# Antibody Fv designs against small ribosomal subunit protein bS20

The target was small ribosomal subunit protein bS20 from Desulfurobacteriaceae: MPNTKSAKKRLRQNIKRRERNRYYVRRMKTEAKKVLQAVEEKNLELAKEQLRTAMKWIERAAARGAIHKNEAARRQSRISKAVAQLEKELAGENQ

The starting Fv, numbered sequentially along each chain, was: VH: QVQLQQSGPEDVKPGASVKISCKASGYDFTKTYGFMNWVKQSPGKGLEWLAHINNSGYTAYNPSLKSRATLTVDKSSSTVYLELRSLTSEDSSVYYCARNSEETRALAMEYWGQGTTVTVSS VL: DIVMTQTPSSLPVSLGDQASISCRSSQSLRSLFFRYRLEWYLQKPGQSPKLLIYKASNRFSGVPDRFSGSGSGTDFTLKISRVEAEDLGIYYCFQSLKSPYTFGAGTKLELK

All structures and binding effects described here came from computation rather than experiment.

## 1. VL S31K and R37E

Together, VL S31K and R37E were predicted to weaken binding. In CDR-L1, Ser31 had hydrogen-bonded to target Glu40, and Arg37 had formed a salt bridge with it. The mutant could not be docked reliably, but a new carboxylate beside Glu40 may have been repulsive. The starting design remained the parent sequence.

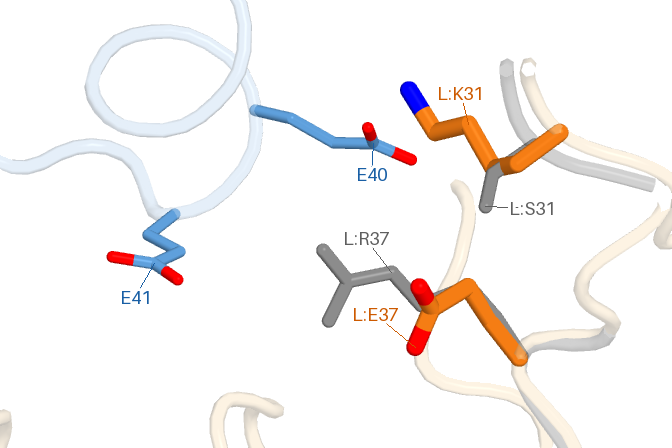
VL S31K and R37E near target Glu40 and Glu41, with old side chains gray, new ones orange and target residues blue. Throughout, dashed lines are the polar contacts of just the one model drawn; the discussion ignores those that don't recur across predictions.

## 2. VH T59D and VL S31N

Pairing VH T59D with VL S31N was predicted to impair binding, and neither was kept. VH Thr59 in CDR-H2 had hydrogen-bonded to the backbone of target Glu93, and VL Ser31 to target Glu40. No dependable pose emerged, though losing both small hydroxyl side chains was a plausible cause.

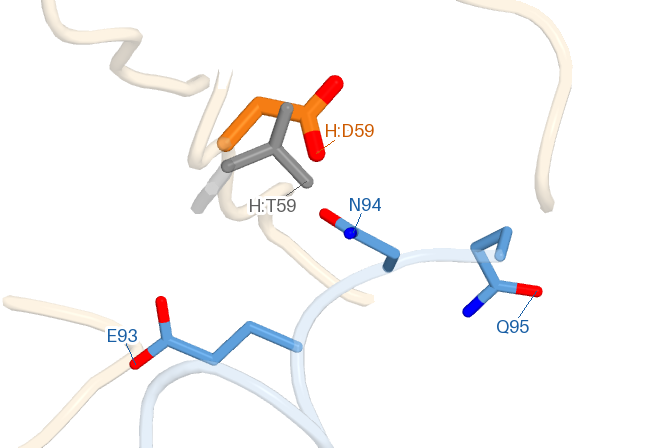
VH T59D near target Glu93, Asn94 and Gln95.

## 3. VH Y58E and R105D, VL F33Y and R37H

With VH Y58E and R105D plus VL F33Y and R37H, predicted binding was reduced. VH Tyr58 had rested against target Leu44 and Leu90, and VL Phe33 against target Lys33, Leu36 and Gln37. VH Arg105 and VL Arg37 had paired with target Glu41 and Glu40, respectively. The new arrangement was uncertain, but adding two acids probably suited this glutamate-rich surface poorly. The parent sequence stood.

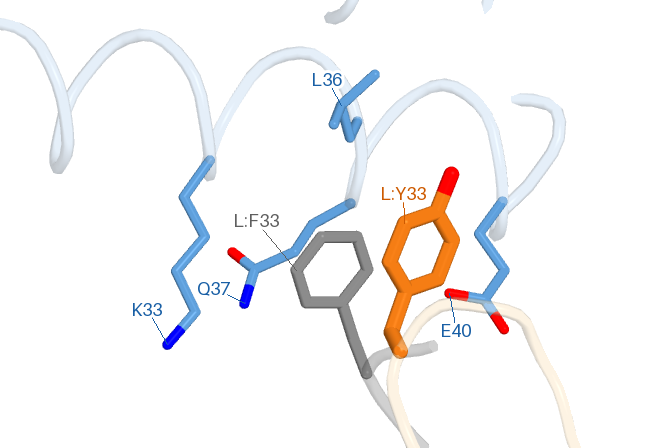
VL F33Y near target Lys33, Leu36, Gln37 and Glu40.

## 4. VL R37L and S96T

The VL R37L and S96T mutant was predicted to bind more tightly and became the parent sequence. Leu37 gave up the salt bridge and only grazed target Glu40 and Lys42. In CDR-L3, where Ser96 had lacked a stable contact, the Thr96 backbone hydrogen-bonded to target Lys42.

The Fv also shifted: VH Phe35 moved from target Lys42 to Leu90, and VH His52 packed against Leu90 and hydrogen-bonded to its backbone. The salt bridge from VL position 37 was apparently dispensable, although neither replacement could be credited alone.

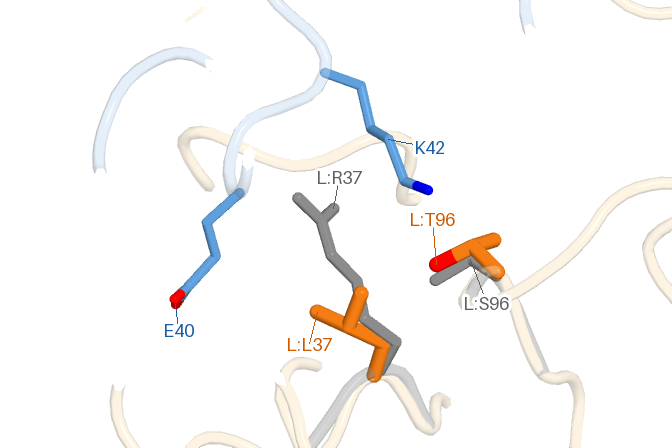
VL R37L and S96T near target Glu40 and Lys42.

## 5. VH T59V and VL Y101N

VH T59V with VL Y101N was predicted to be strongly deleterious, and both were discarded. VL Tyr101 had packed against and hydrogen-bonded to target Glu89, which the shorter asparagine might not reach. VH Thr59 had bonded to target Gly92 backbone to backbone, something valine could also do. Without a credible pose, the cause stayed unresolved.

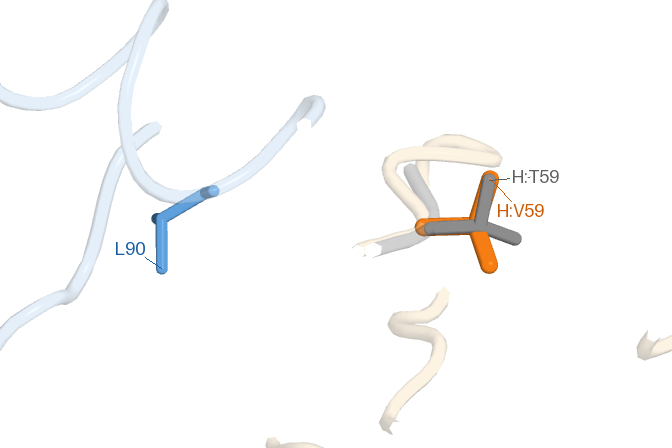
VH T59V near target Leu90.

## 6. VH T32L and Y61H

Predicted binding was essentially unchanged by VH T32L and Y61H, so the parent sequence was retained. Leu32 in CDR-H1 lost the contact that threonine had made with target Glu45, while His61 merely brushed target Gln95, as tyrosine had. Both side chains seemed peripheral in this pose.

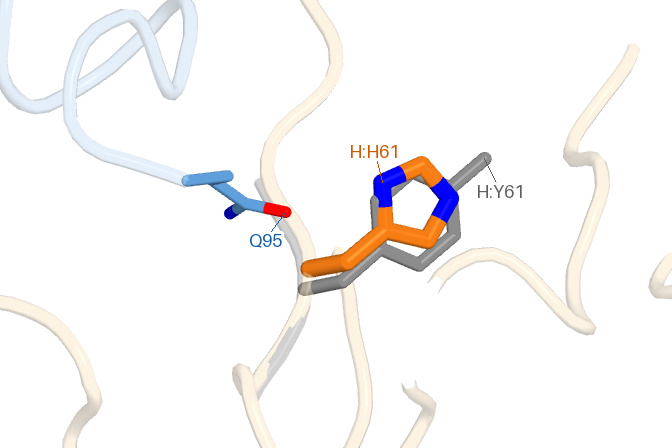
VH Y61H beside target Gln95.

## 7. VH Y33Q and VL R35H

Combining VH Y33Q with VL R35H was predicted to weaken binding sharply, and neither was adopted. VH Tyr33 had lain against target Asn43, and VL Arg35 had formed a salt bridge with target Glu40. The mutant had no trustworthy pose. Losing a ring and a positive charge together may have been too costly.

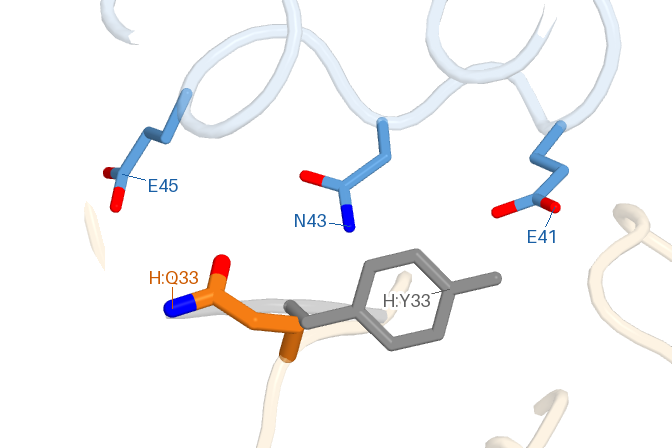
VH Y33Q near target Glu41, Asn43 and Glu45.

## 8. VH A60E and VL F33L

VH A60E and VL F33L were jointly predicted to improve binding, giving a new parent sequence. VL Leu33 preserved phenylalanine's packing against target Lys33, Leu36 and Gln37 but lost its contacts with Glu40. VH Ala60 had only skimmed the target, and Glu60 sat near the like-charged target Glu89.

These local changes did not explain the gain, which may have come from another shift in pose. VH Arg105 gained packing and a backbone hydrogen bond with target Gln37, VH Phe35 returned to target Lys42, and VH His52 left target Leu90.

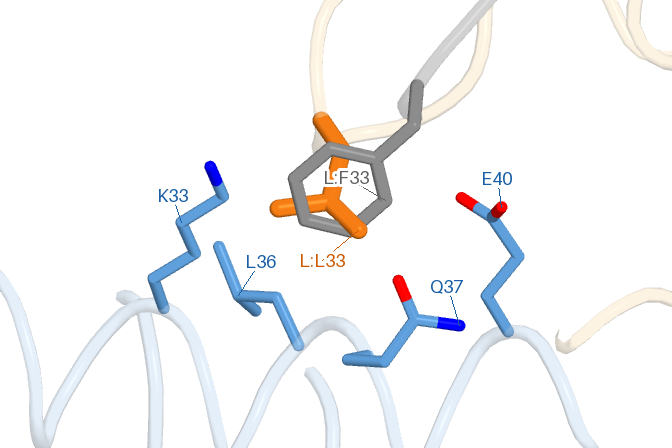
VL F33L near target Lys33, Leu36, Gln37 and Glu40.

## 9. VH R105N and L107Y

The CDR-H3 replacements VH R105N and L107Y were predicted to impair binding severely and were dropped. Arg105 had engaged target Gln37 and formed a salt bridge with Glu41, while Leu107 had packed against target Glu41 and Lys42. No reliable pose was found. Asparagine lacked arginine's reach and charge, and tyrosine may have crowded the site.

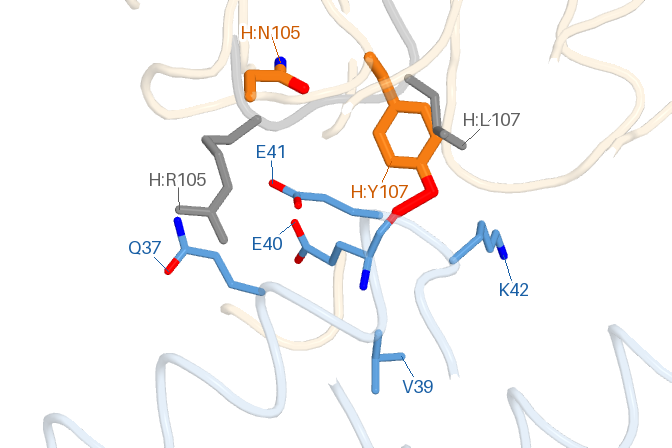
VH R105N and L107Y near target Gln37, Glu40, Glu41 and Lys42.

## 10. VH R105I and VL S31K

The mutant carrying VH R105I and VL S31K was predicted to bind far more weakly and was set aside. Isoleucine could not reproduce the salt bridge to target Glu41, and lysine displaced the serine that bonded to target Glu40. The pose was again uncertain, but the result suggested that a nearby positive charge was no simple substitute for a fitted hydroxyl.

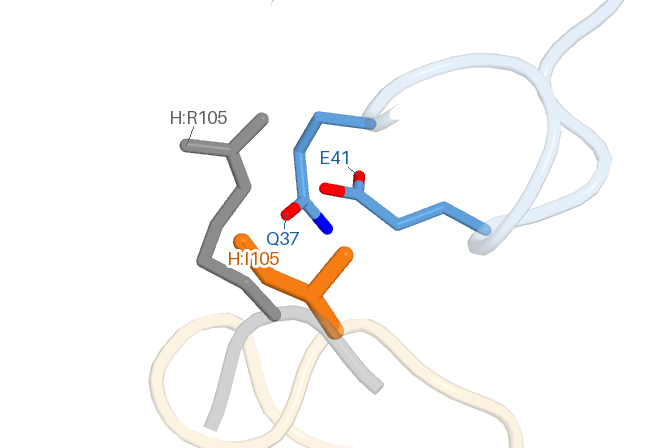
VH R105I near target Gln37 and Glu41.

## 11. VH Y58K and VL L33I

Predicted binding was reduced with VH Y58K and VL L33I, leaving the parent sequence in place. VH Tyr58 had hydrogen-bonded to target Glu45 and packed against Leu90, whereas lysine only grazed Leu90. VL Ile33 traded target Lys33 for Glu40, and VH Tyr33 gained packing on target Glu41 but lost hydrogen bonds to the Lys42 and Asn43 backbone. Losing the ring at VH position 58 was a likely contributor.

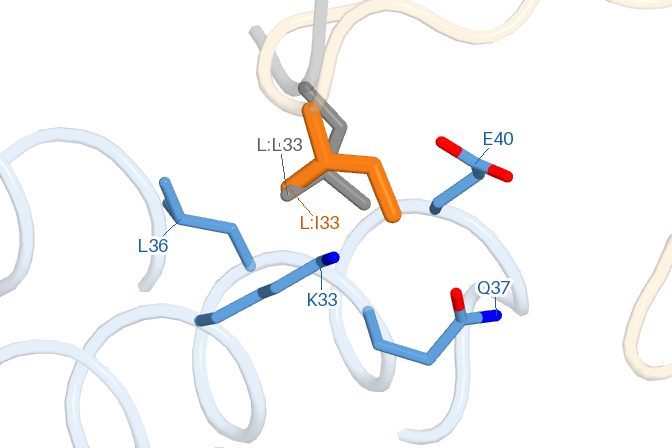
VL L33I near target Lys33, Leu36, Gln37 and Glu40.

## 12. VH Y33H, F35Y, R105K and A106S

As a set, VH Y33H, F35Y, R105K and A106S were predicted to strengthen binding and were carried into the parent sequence. His33 kept only the packing against target Asn43, giving up tyrosine's hydrogen bonds to the backbone of Glu41, Lys42 and Asn43. Tyr35 still packed against target Lys42 and added a bond to its backbone, plausibly through the new hydroxyl.

Lys105 retained the backbone bond to target Gln37 but lost the packing and the Glu41 salt bridge. Ser106, like alanine, scarcely reached Glu41. Elsewhere, VH Ser56 gained a hydrogen bond to target Glu45, and VH Glu60 packed against target Glu93.

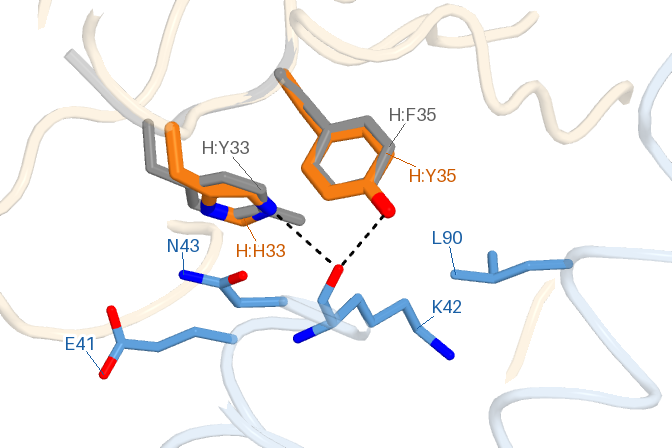
VH Y33H and F35Y near target Glu41, Lys42, Asn43 and Leu90.

## 13. VH H33Y and T59S, VL R30Q and R35N

VH H33Y and T59S with VL R30Q and R35N were predicted to be neutral overall and were not kept. VH Tyr33 recovered its hydrogen bonds to the target backbone, while VH Ser59 lost threonine's bond to target Glu93. VL Asn35 exchanged the salt bridge to target Glu40 for a hydrogen bond and removed a positive charge near target Lys33. VL position 30 made no lasting contact either way. Gains and losses may have cancelled.

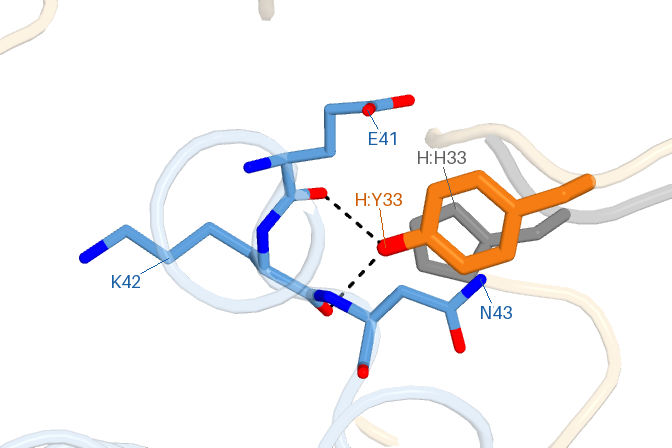
VH H33Y near target Glu41, Lys42 and Asn43.

## 14. VH N54D and VL K98E

Introducing VH N54D and VL K98E was predicted to be highly deleterious, so the parent sequence stayed. VH Asn54 had only brushed target Lys42, and VL Lys98 had made no persistent contact. Direct contacts therefore did not explain the loss, and the mutant could not be placed reliably. Longer-range repulsion from the target's glutamates was one possibility.

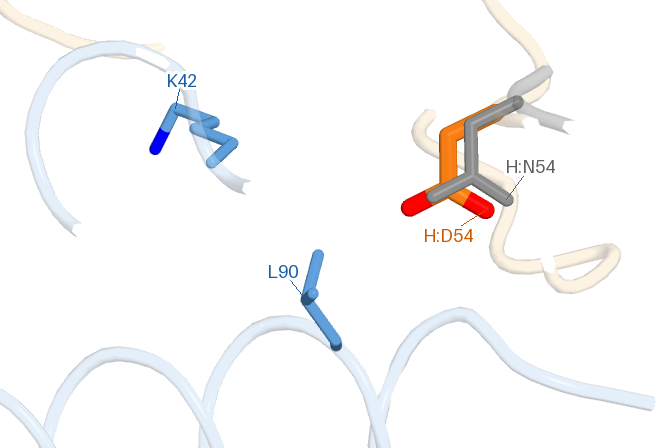
VH N54D near target Lys42 and Leu90.

## 15. VH E60A and K105R

The reversions VH E60A and K105R left predicted binding about the same and were not adopted. Ala60 still packed against target Glu93, without a like charge near Glu89. Arg105 regained its packing and its salt bridge to target Glu41. These seemingly favorable changes brought no clear benefit, suggesting that both positions had some latitude.

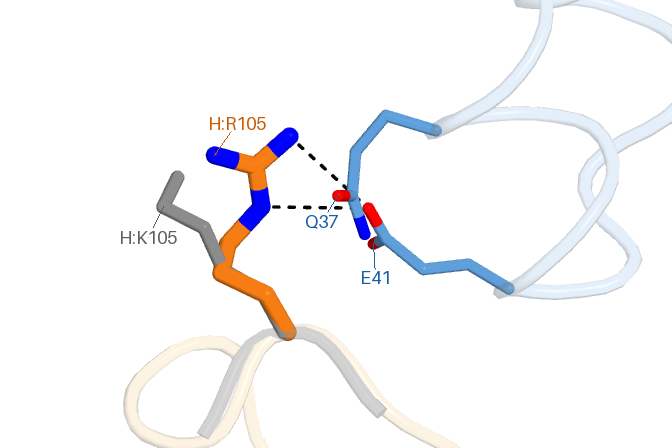
VH K105R near target Gln37 and Glu41.

## 16. VH Y58K, VL L33I, R35F and Y101F

VH Y58K together with VL L33I, R35F and Y101F was predicted to weaken binding, and the set was rejected. VH Lys58 kept target Leu90 but lost Leu44, and VL Phe35 forfeited the salt bridge to target Glu40. VL Ile33 added contact with Glu40, and VL Phe101 packed against target Lys42 as tyrosine had. New Lys42 contacts from VH His52 and Glu60, including a salt bridge, apparently did not compensate.

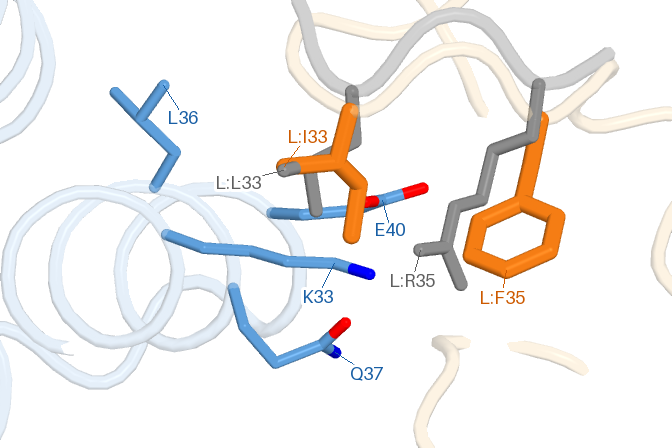
VL L33I and R35F near target Lys33, Leu36, Gln37 and Glu40.

## 17. VH G57Y and VL L32F

With VH G57Y and VL L32F, predicted binding was largely unchanged, and the parent sequence was kept. VH Gly57 had grazed target Asn94, and tyrosine found no stable partner. VL Phe32 preserved leucine's contacts with target Leu36 and Arg78 and also reached Ala82 and Gln85. VL Lys55 gained a salt bridge to target Glu40 as VL Arg35 lost packing there. The extra bulk seemed tolerated but unrewarded.

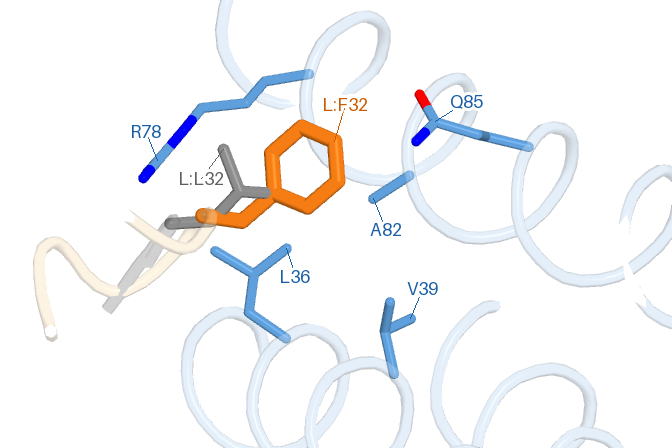
VL L32F near target Leu36, Arg78, Ala82 and Gln85.

## The final design and what the predictions favored

The best design was mutant 12, carrying VH Y33H, F35Y, A60E, R105K and A106S with VL F33L, R37L and S96T. It was predicted to bind much more tightly than the starting Fv, with moderate confidence in the modelled interface.

Its sequence was: VH: QVQLQQSGPEDVKPGASVKISCKASGYDFTKTHGYMNWVKQSPGKGLEWLAHINNSGYTEYNPSLKSRATLTVDKSSSTVYLELRSLTSEDSSVYYCARNSEETKSLAMEYWGQGTTVTVSS VL: DIVMTQTPSSLPVSLGDQASISCRSSQSLRSLLFRYLLEWYLQKPGQSPKLLIYKASNRFSGVPDRFSGSGSGTDFTLKISRVEAEDLGIYYCFQTLKSPYTFGAGTKLELK

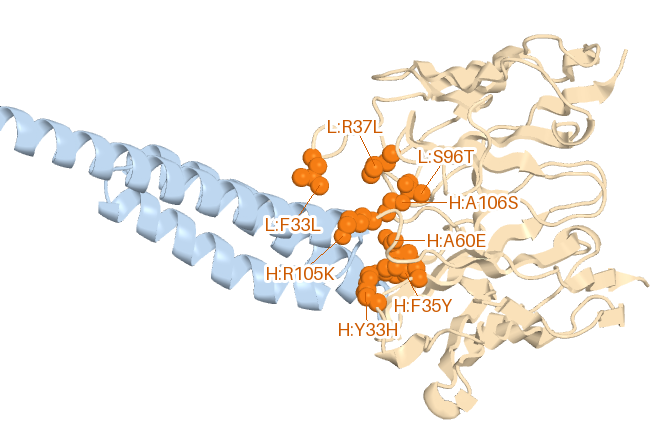
The final complex, with the target pale blue, the Fv pale orange and side chains differing from the start as orange spheres.

The predictions favored nonpolar side chains at VL positions 32 and 33 against target Leu36 and Gln37, with leucine sufficient at both. Target Glu40 was best served by VL Ser31 and a hydrogen-bond donor at VL position 35, such as arginine or asparagine, while leucine suited VL position 37.

Around target Glu41, Lys42 and Asn43, the favored arrangement comprised a ring at VH position 33, VH Tyr35, VH Leu107 and VL Tyr101. VH position 105 accepted lysine or arginine, with its backbone bonded to target Gln37. In CDR-H2, Tyr58 covered target Leu44 and Leu90, while the small hydroxyl residues Ser56 and Thr59 bonded to target Glu45 and Glu93.

The predictions generally disfavored added acids, with VH Glu60 the exception. They also disfavored mutants that replaced VL Ser31 or VH Tyr58, or removed the basic side chain at VH position 105. Because every mutant combined replacements, these preferences remained inferences, and extra contacts or salt bridges alone did not guarantee better predicted binding.